# Substitutions in a minibinder against an Actinomycetes polyketide cyclase

The target was a polyketide cyclase from Actinomycetes.

Target sequence: MKRAFEVSTVIDRPIAEVWRELTDWERAPRWMKGVESMHADPGTEVGATLAFRARGKTRESHISALEPGRSLTLISEQGSVTARYSYLLEAAGDRTRARLTADVEVRGFPWTLLGPLIRTAMRRTDSRQLADFRTVISRERLP

Starting minibinder sequence: SKFKKLKKSGEYNPDGLSNEELIKLIIDQVEYLMNLIKSGKASKKEIKEAAEDLWELIEDFVESL

Predicted complex (target, then binder):
Amino acid sequence: MKRAFEVSTVIDRPIAEVWRELTDWERAPRWMKGVESMHADPGTEVGATLAFRARGKTRESHISALEPGRSLTLISEQGSVTARYSYLLEAAGDRTRARLTADVEVRGFPWTLLGPLIRTAMRRTDSRQLADFRTVISRERLP
Amino acid sequence: SKFKKLKKSGEYNPDGLSNEELIKLIIDQVEYLMNLIKSGKASKKEIKEAAEDLWELIEDFVESL
Repeated sequence: MKRAFEVSTVIDRPIAEVWRELTDWERAPRWMKGVESMHADPGTEVGATLAFRARGKTRESHISALEPGRSLTLISEQGSVTARYSYLLEAAGDRTRARLTADVEVRGFPWTLLGPLIRTAMRRTDSRQLADFRTVISRERLP
Repeated sequence: SKFKKLKKSGEYNPDGLSNEELIKLIIDQVEYLMNLIKSGKASKKEIKEAAEDLWELIEDFVESL
């Protein structure tokens, strides 16, 4: 896979709170651009399907890796394109350092020619997602 | 190209288009652009317009990914 983007931020919340909000799929529309609803089946575990509705369509992502309280990897496929989004949380005292990386694999002609365009489009579409998450979680009183 | 015809008729709607249909439009647009370049007879304007159409399709593809 080739890197589309990597972003980091510091969130003024303990890591347990950040992890709870990150994996509260029904609240994902508050910070995921264009997502109307989301749920995990059967739950937040490796192999689970994240079904979500965006732009009037039902779409899927899959949890391919998980370290509870620390990291989460999502895989999406469409045609000959695979996208991987990896979230990593690290405690920094009472705060959390969060990282999001996005990687793309493109297979077969003519899709391999489109790799740079796809990565650029992903960066333009999704590189602000982590900052949006920080903004939302910072404004809310979590239970 | 099929995409250009859909745009001119006003029938292109990325929200109503299936993933399979979008993929087919992208493949058609790539083939169209490659054939323009290989002909050696296409103007810079024609090539630029075909590339801009491909970019529009790629943006829609990423938003559906």

All structures and outcomes described here were computed, and none was measured by experiment.

## Design 1: p.Ser1Asn + p.Leu17Tyr + p.Val62Ile + p.Ser64Glu

There was reason to expect that these four substitutions made binding much weaker. In the starting binder, Leu17 had a backbone hydrogen bond with target Lys57, Val62 rested against target Ile118, Ala121 and Met122, and Ser64 hydrogen-bonded to target Arg59 and Gln78. Ser1 had no lasting contact. The variant could not be placed reliably on the target, so no single substitution could be blamed. The starting design remained the running best.

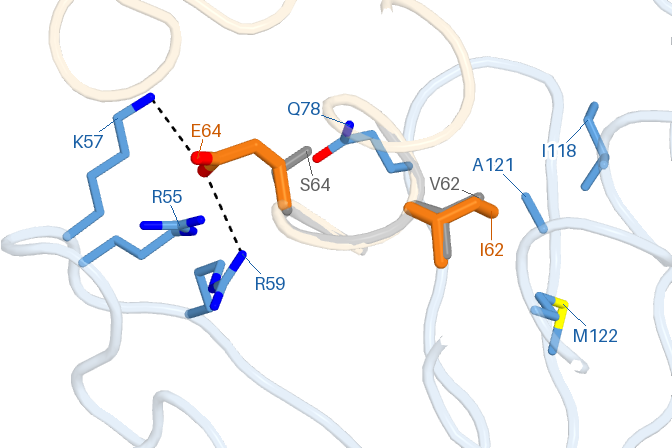
Close-up of p.Val62Ile + p.Ser64Glu, with old side chains gray, new ones orange and target residues, including Arg59, Gln78 and Met122, blue. Here and below, any dashes link polar atoms that lie close in one sampled model; the description keeps to bonds found in a majority of the models.

## Design 2: p.Ile26Trp

Following p.Ile26Trp, the binder was predicted to bind far more weakly. Ile26, in the binder's second helix, had leaned against target Trp111. A bulky indole ring may not have fitted that space, although there was no trustworthy model of the complex to confirm it. Ile26 was kept.

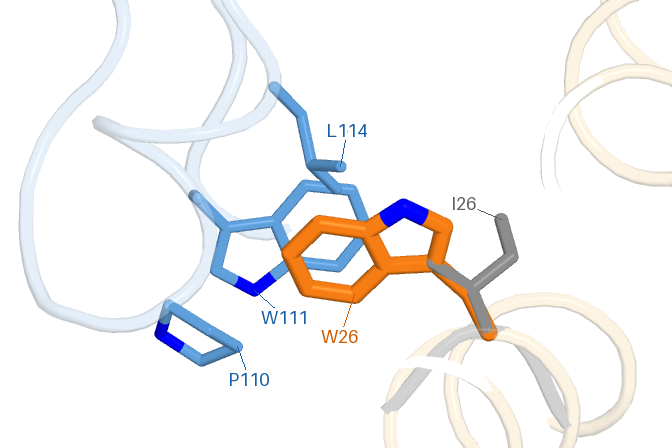
The p.Ile26Trp variant overlaid on the earlier pose, beside target Pro110, Trp111 and Leu114.

## Design 3: p.Asp15Asn + p.Leu65Phe

The takeaway for p.Asp15Asn + p.Leu65Phe was that predicted binding held steady. Binder loop position 15 lost its charge, trading a salt bridge with target Arg55 for a hydrogen bond. At the binder's C-terminus, phenylalanine kept leucine's contacts with target Gln78 and Ala83 and added Ser76 and Val81. Binder Glu63 lost its backbone hydrogen bond with target Arg59. Gains and losses may have cancelled, and the pair was not adopted.

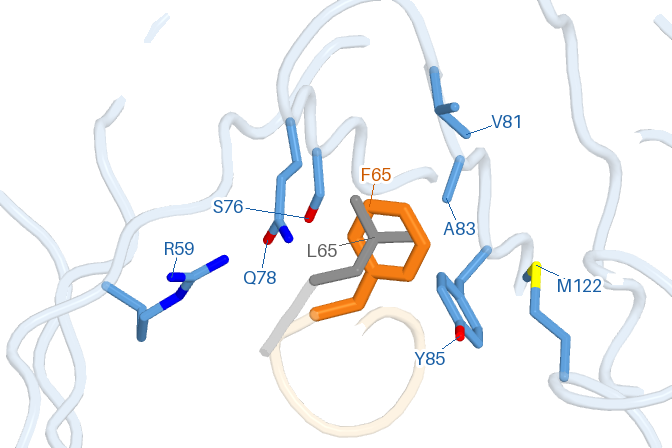
The p.Leu65Phe site with target Ser76, Gln78, Val81 and Ala83.

## Design 4: p.Ile27Glu + p.Leu65Phe

There was reason to expect much stronger binding from p.Ile27Glu + p.Leu65Phe. In the binder's second helix, Ile27 had only grazed target Trp111, whereas Glu27 lay against it and formed a hydrogen bond, presumably with the indole NH. Binder Phe65 settled among target Gln78, Val81, Ala83 and Met122, while Glu63 again lost its backbone bond with target Arg59.

Phe65 had brought no net gain alongside Asn15, which pointed toward Glu27, but neither substitution was tested alone. Both entered the new running best.

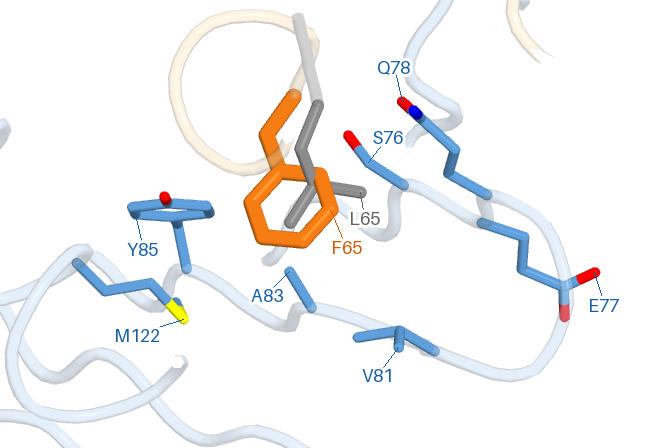
The p.Leu65Phe site with target Gln78, Val81, Ala83 and Met122.

## Design 5: p.Pro14Asp + p.Phe61Val

Following p.Pro14Asp + p.Phe61Val, modelled binding was about as strong as before. Binder loop residue Pro14 had touched target Arg55 and made a backbone hydrogen bond with Lys57, which Asp14 merely brushed. In the binder's third helix, Val61 retained target Gln78 but no longer reached Val81 or Trp111. Other contacts shifted, perhaps in compensation: binder Glu27 reached target Pro110, and Val62 exchanged target Ile118 for Thr125. The running best was unchanged.

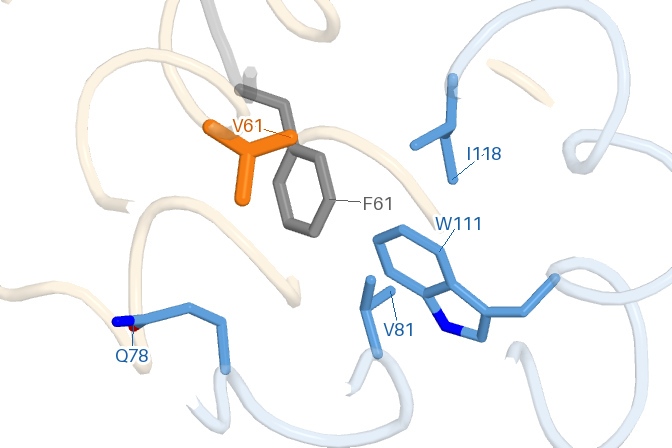
A view of p.Phe61Val with target Gln78, Val81, Trp111 and Ile118.

## Design 6: p.Phe61Thr

For p.Phe61Thr, the takeaway was that predicted binding deteriorated sharply. Threonine held none of the ring's contacts with target Gln78, Val81 and Trp111. Binder Val62 and Phe65 also lost target Ile118 and Ala83, respectively, and a new salt bridge from binder Glu59 to target Arg124 did not rescue the design. Similarly sized valine had been tolerated, albeit with a second substitution, so threonine's polarity was a plausible cause. Phe61 stayed.

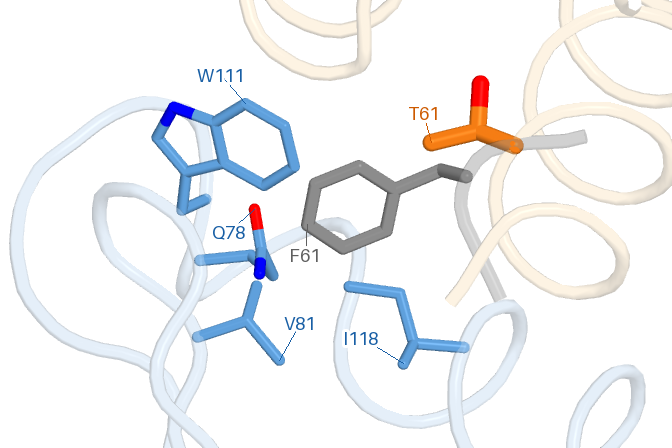
A view of p.Phe61Thr with target Gln78, Val81, Trp111 and Ile118.

## Design 7: p.Asp15Asn + p.Leu17Val + p.Asn19Ser + p.Glu59Ile

These four substitutions could be expected to make binding stronger. Binder Ser19 added a hydrogen bond to target Gln78, which asparagine had only rested against in the running best. Binder Ile59 placed a nonpolar side chain on target Ala121, where glutamate had just skimmed Arg124. In the binder's loop, Asn15 replaced the salt bridge to target Arg55 with a hydrogen bond, and Val17 preserved the backbone bond with target Lys57. The credit could not be divided, and all four were carried forward.

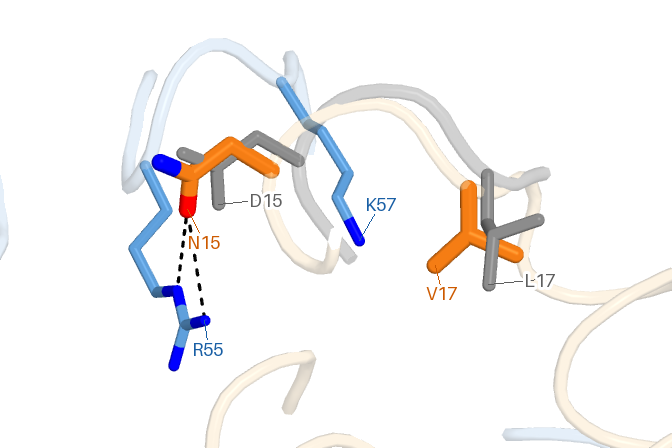
The p.Asp15Asn + p.Leu17Val sites with target Arg55 and Lys57.

## Design 8: p.Leu54Arg + p.Glu63Asp + p.Ser64Val + p.Phe65Trp

Following these four substitutions, the binder was predicted to bind much more weakly. Arginine put a charge where binder Leu54 had met hydrophobic target Leu117, and Asp63 shortened the side chain that had paired with target Arg55. Val64 removed a hydroxyl beside target Lys57, while Trp65 enlarged the binder's terminal ring. Any of these might have hurt, but no dependable bound arrangement emerged. None was retained.

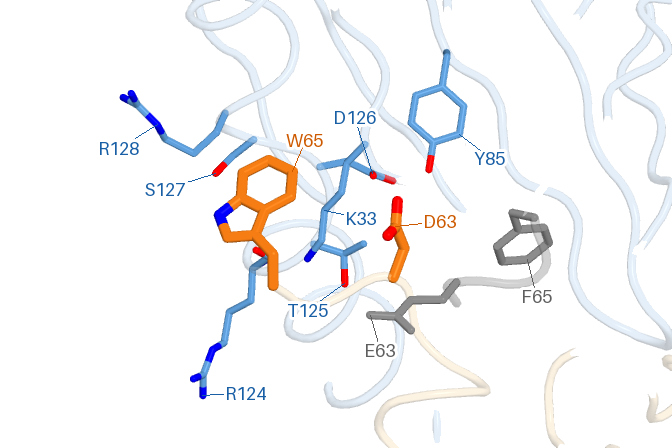
The p.Glu63Asp + p.Phe65Trp sites overlaid on the earlier pose, with target residues including Tyr85, Arg124, Thr125 and Arg128.

## Design 9: p.Lys5Asn

The takeaway for p.Lys5Asn was that computed binding held steady. Position 5 lay in the binder's first helix, where neither lysine nor asparagine made lasting contact with the target. The running best kept Lys5.

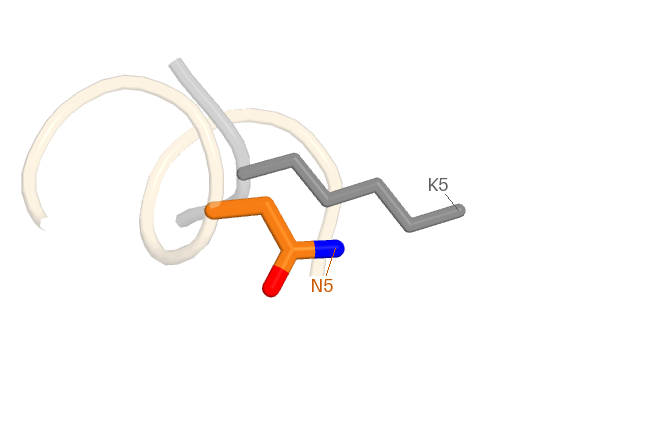
The p.Lys5Asn site, with no target residue close enough to draw.

## Design 10: p.Lys5Ser

There was reason to expect that p.Lys5Ser made binding neither stronger nor weaker. Serine also found no steady partner on the target, suggesting that this binder position contributed little to the interface. Lys5 again stayed.

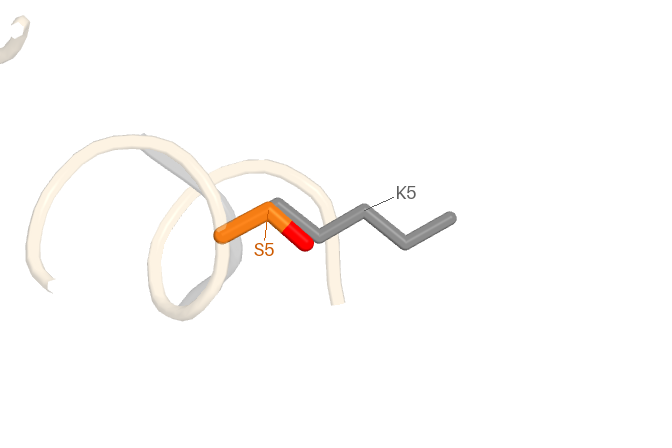
The p.Lys5Ser site, with no target residue near enough to show.

## Design 11: p.Asn15Phe + p.Trp55Leu + p.Ser64Glu + p.Phe65Leu

Following these four substitutions, modelled binding was far weaker. Binder Trp55 had spread across Leu117, Thr120, Ala121 and Arg124 on a target helix, but leucine reached only Leu117. Binder Phe15 lost the hydrogen bond to target Arg55, Leu65 lost target Val81 while gaining Glu77, and Ser19 let go of target Gln78. Binder Glu64 did form salt bridges with target Arg55 and Lys57, so a useful change may have been masked by its companions. The set was dropped.

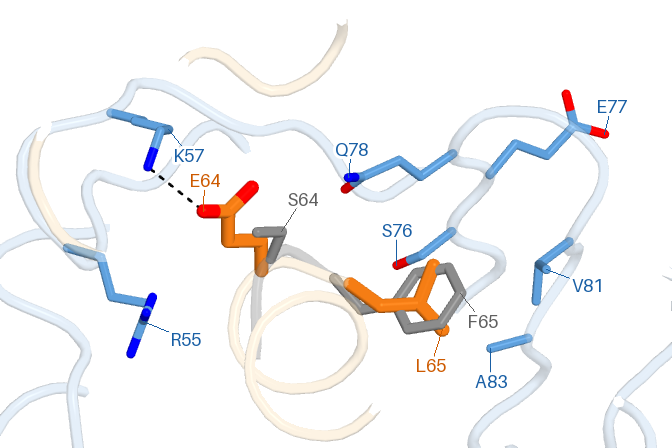
The p.Ser64Glu + p.Phe65Leu sites with target Arg55, Lys57, Ser76, Gln78 and Ala83.

## Design 12: p.Asn15His + p.Trp55Tyr

With p.Asn15His + p.Trp55Tyr, the upshot was little change in predicted binding. Binder His15 touched target Arg55 without the earlier hydrogen bond. Tyr55 covered target Leu117 and Ala121 but gave up Thr120 and Arg124, and binder Phe65 picked up target Met122. A smaller aromatic ring thus seemed adequate at position 55, though the running best stayed as it was.

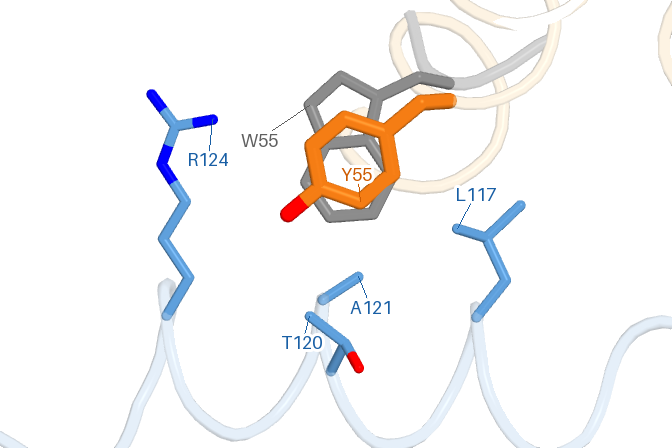
A view of p.Trp55Tyr with target Leu117, Thr120, Ala121 and Arg124.

## Design 13: p.Ser64Asp

There was reason to expect that p.Ser64Asp made binding stronger. At the end of the binder's third helix, serine had offered a hydrogen bond to target Lys57 and a backbone bond to Arg59. Aspartate kept the backbone bond, nestled against both residues and formed salt bridges with them. Neighbouring Phe65 also gained target Met122.

Because this substitution came alone, the gain could be assigned to it, most likely through charge pairing with this basic patch. Asp64 joined the running best.

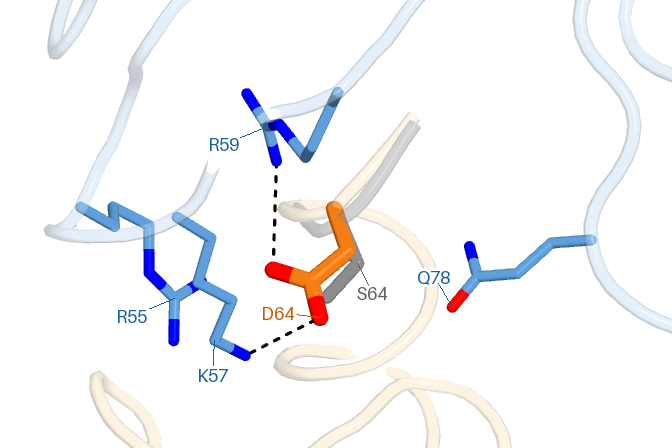
A view of p.Ser64Asp with target Arg55, Lys57, Arg59 and Gln78.

## Design 14: p.Asn15Glu

Following p.Asn15Glu, the binder was predicted to bind about as strongly as before. By now binder Asn15 only grazed target Arg55, Gly56 and Lys57. Glutamate lay against Arg55 without forming a salt bridge, suggesting that merely bringing an acid near the basic patch was insufficient. Asn15 was kept.

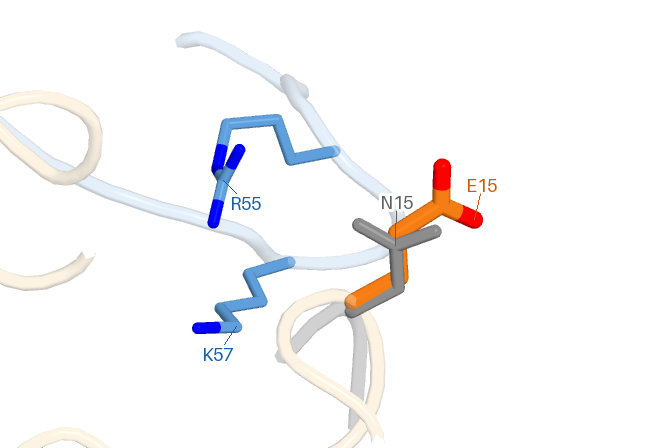
The p.Asn15Glu site with target Arg55 and Lys57.

## Design 15: p.Glu11Leu + p.Ser19Arg + p.Lys38Glu + p.Phe65Met

The takeaway for these four substitutions was that predicted binding deteriorated. Binder positions 11 and 38 had no steady contacts before or after, and Arg19 maintained serine's interactions with target Gln78. Met65 kept most of the ring's partners but lost target Met122. Backbone hydrogen bonds from binder Pro14 to target Arg55 and from binder Phe61 to target Gln78 also disappeared. The cause was not isolated, and the set was discarded.

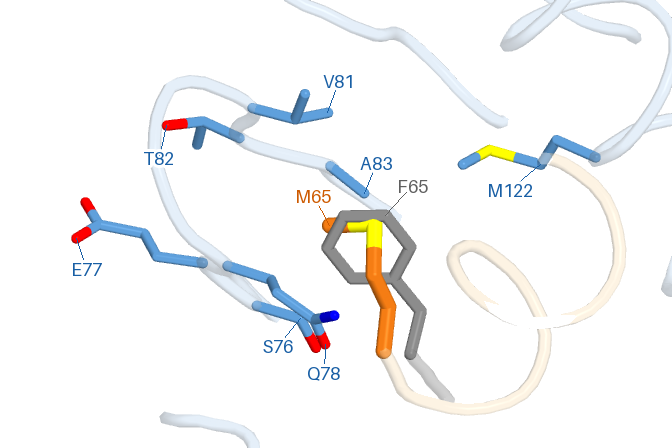
The p.Phe65Met site with target Ser76, Gln78, Val81, Ala83 and Met122.

## Design 16: p.Val17Phe + p.Glu27Phe

Much weaker binding was to be expected from p.Val17Phe + p.Glu27Phe. Binder Phe17 preserved the backbone bond with target Lys57. Phe27 touched target Pro110 and Trp111 but could not replace glutamate's hydrogen bond. Binder Ile26 lost target Trp111, Val30 lost target Pro110, and Pro14 lost its backbone bond with target Arg55, as though the added bulk had displaced them. Neither substitution was kept.

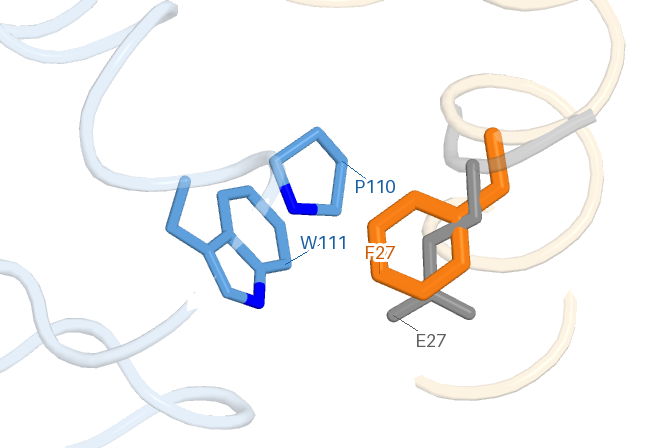
A view of p.Glu27Phe with target Pro110 and Trp111.

## Design 17: p.Pro14Phe + p.Glu27Asp + p.Trp55Leu + p.Asp60Glu

Following these four substitutions, computed binding was weaker. The swaps between acids preserved binder position 27's hydrogen bond to target Trp111, though not its packing, and position 60's salt bridge with target Arg55. Binder Leu55 again reached only target Leu117. Phe14 lost proline's backbone bonds with target Arg55 and Lys57, although binder Asn15 and Gly16 formed new hydrogen bonds nearby. Reduced packing was one plausible explanation, and the running best stood.

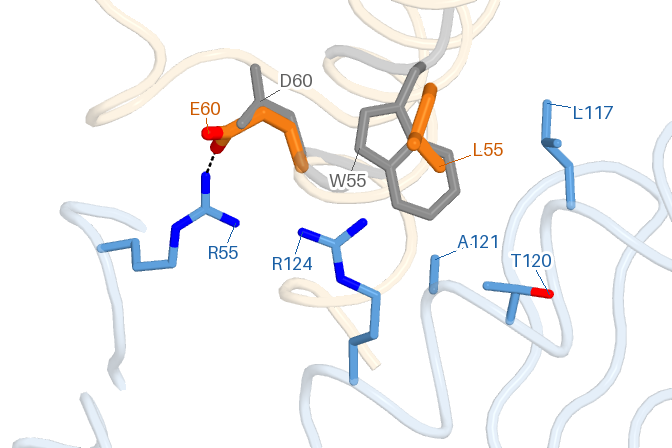
The p.Trp55Leu + p.Asp60Glu sites with target Arg55, Leu117, Thr120 and Ala121.

## Design 18: p.Ile58Trp + p.Asp60Lys

For p.Ile58Trp + p.Asp60Lys, the upshot was a steep decline in predicted binding. Binder Ile58 had fitted against target Leu117 and Ile118, and Asp60 had paired with target Arg55. Crowding by tryptophan and repulsion between lysine and arginine were both possible, but the variant's placement was too uncertain to tell. Both substitutions were dropped.

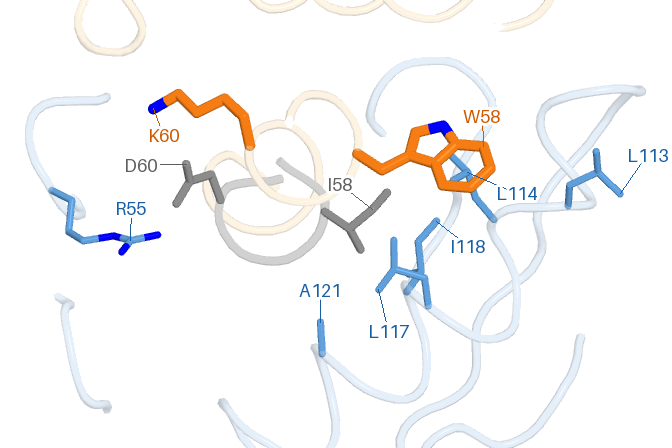
The p.Ile58Trp + p.Asp60Lys sites with target Arg55, Leu114, Leu117 and Ile118.

## Design 19: p.Leu54Val

There was reason to expect that p.Leu54Val left binding about the same. Binder Leu54 had rested on target Leu117, while the shorter valine only brushed Leu114 and Leu117. Close packing here appeared dispensable, but the running best kept Leu54.

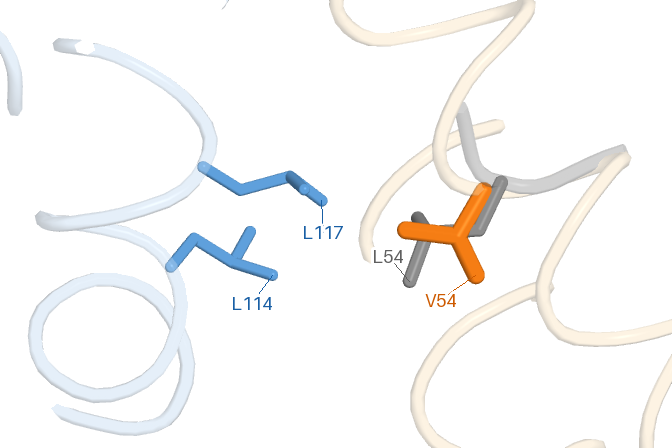
A view of p.Leu54Val with target Leu114 and Leu117.

## The final design and what the target favored

Design 13 was the overall best, carrying p.Asp15Asn + p.Leu17Val + p.Asn19Ser + p.Ile27Glu + p.Glu59Ile + p.Ser64Asp + p.Leu65Phe. Its interface was modelled with confidence, and its predicted binding was far stronger than at the start.

Final sequence: SKFKKLKKSGEYNPNGVSSEELIKLIEDQVEYLMNLIKSGKASKKEIKEAAEDLWELIIDFVEDF

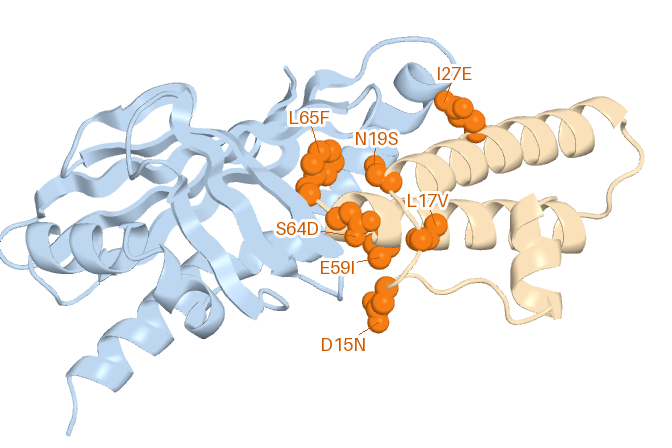
The whole final complex, with the target pale blue, the binder pale orange and side chains that differ from the start as orange spheres.

The predictions favored a hydrophobic binder face against the target's helical stretch from Pro110 to Thr125. Binder Ile23, Ile26, Val30, Ile58, Ile59 and Val62 supplied aliphatic packing, alongside an aromatic ring at position 55. Nonpolar Phe61 and Phe65 linked that stretch to the target strands around Gln78 and Val81.

Around this core, the predictions favored well-placed polar partners: binder Glu27 for target Trp111, Ser19 for target Gln78, and acids at 60, 63 and 64 for target Arg55, Lys57 and Arg59. Asp64 had the clearest support, having been introduced alone. Binder loop positions 14 and 17 contributed through their backbones, while positions 5 and 15 tolerated several side chains.

The predictions argued most directly against tryptophan at binder position 26 and threonine at 61. Large rings at 27 or 58, leucine at 55, and positive charge at 54 or 60 also looked worth avoiding, although each appeared only together with other substitutions.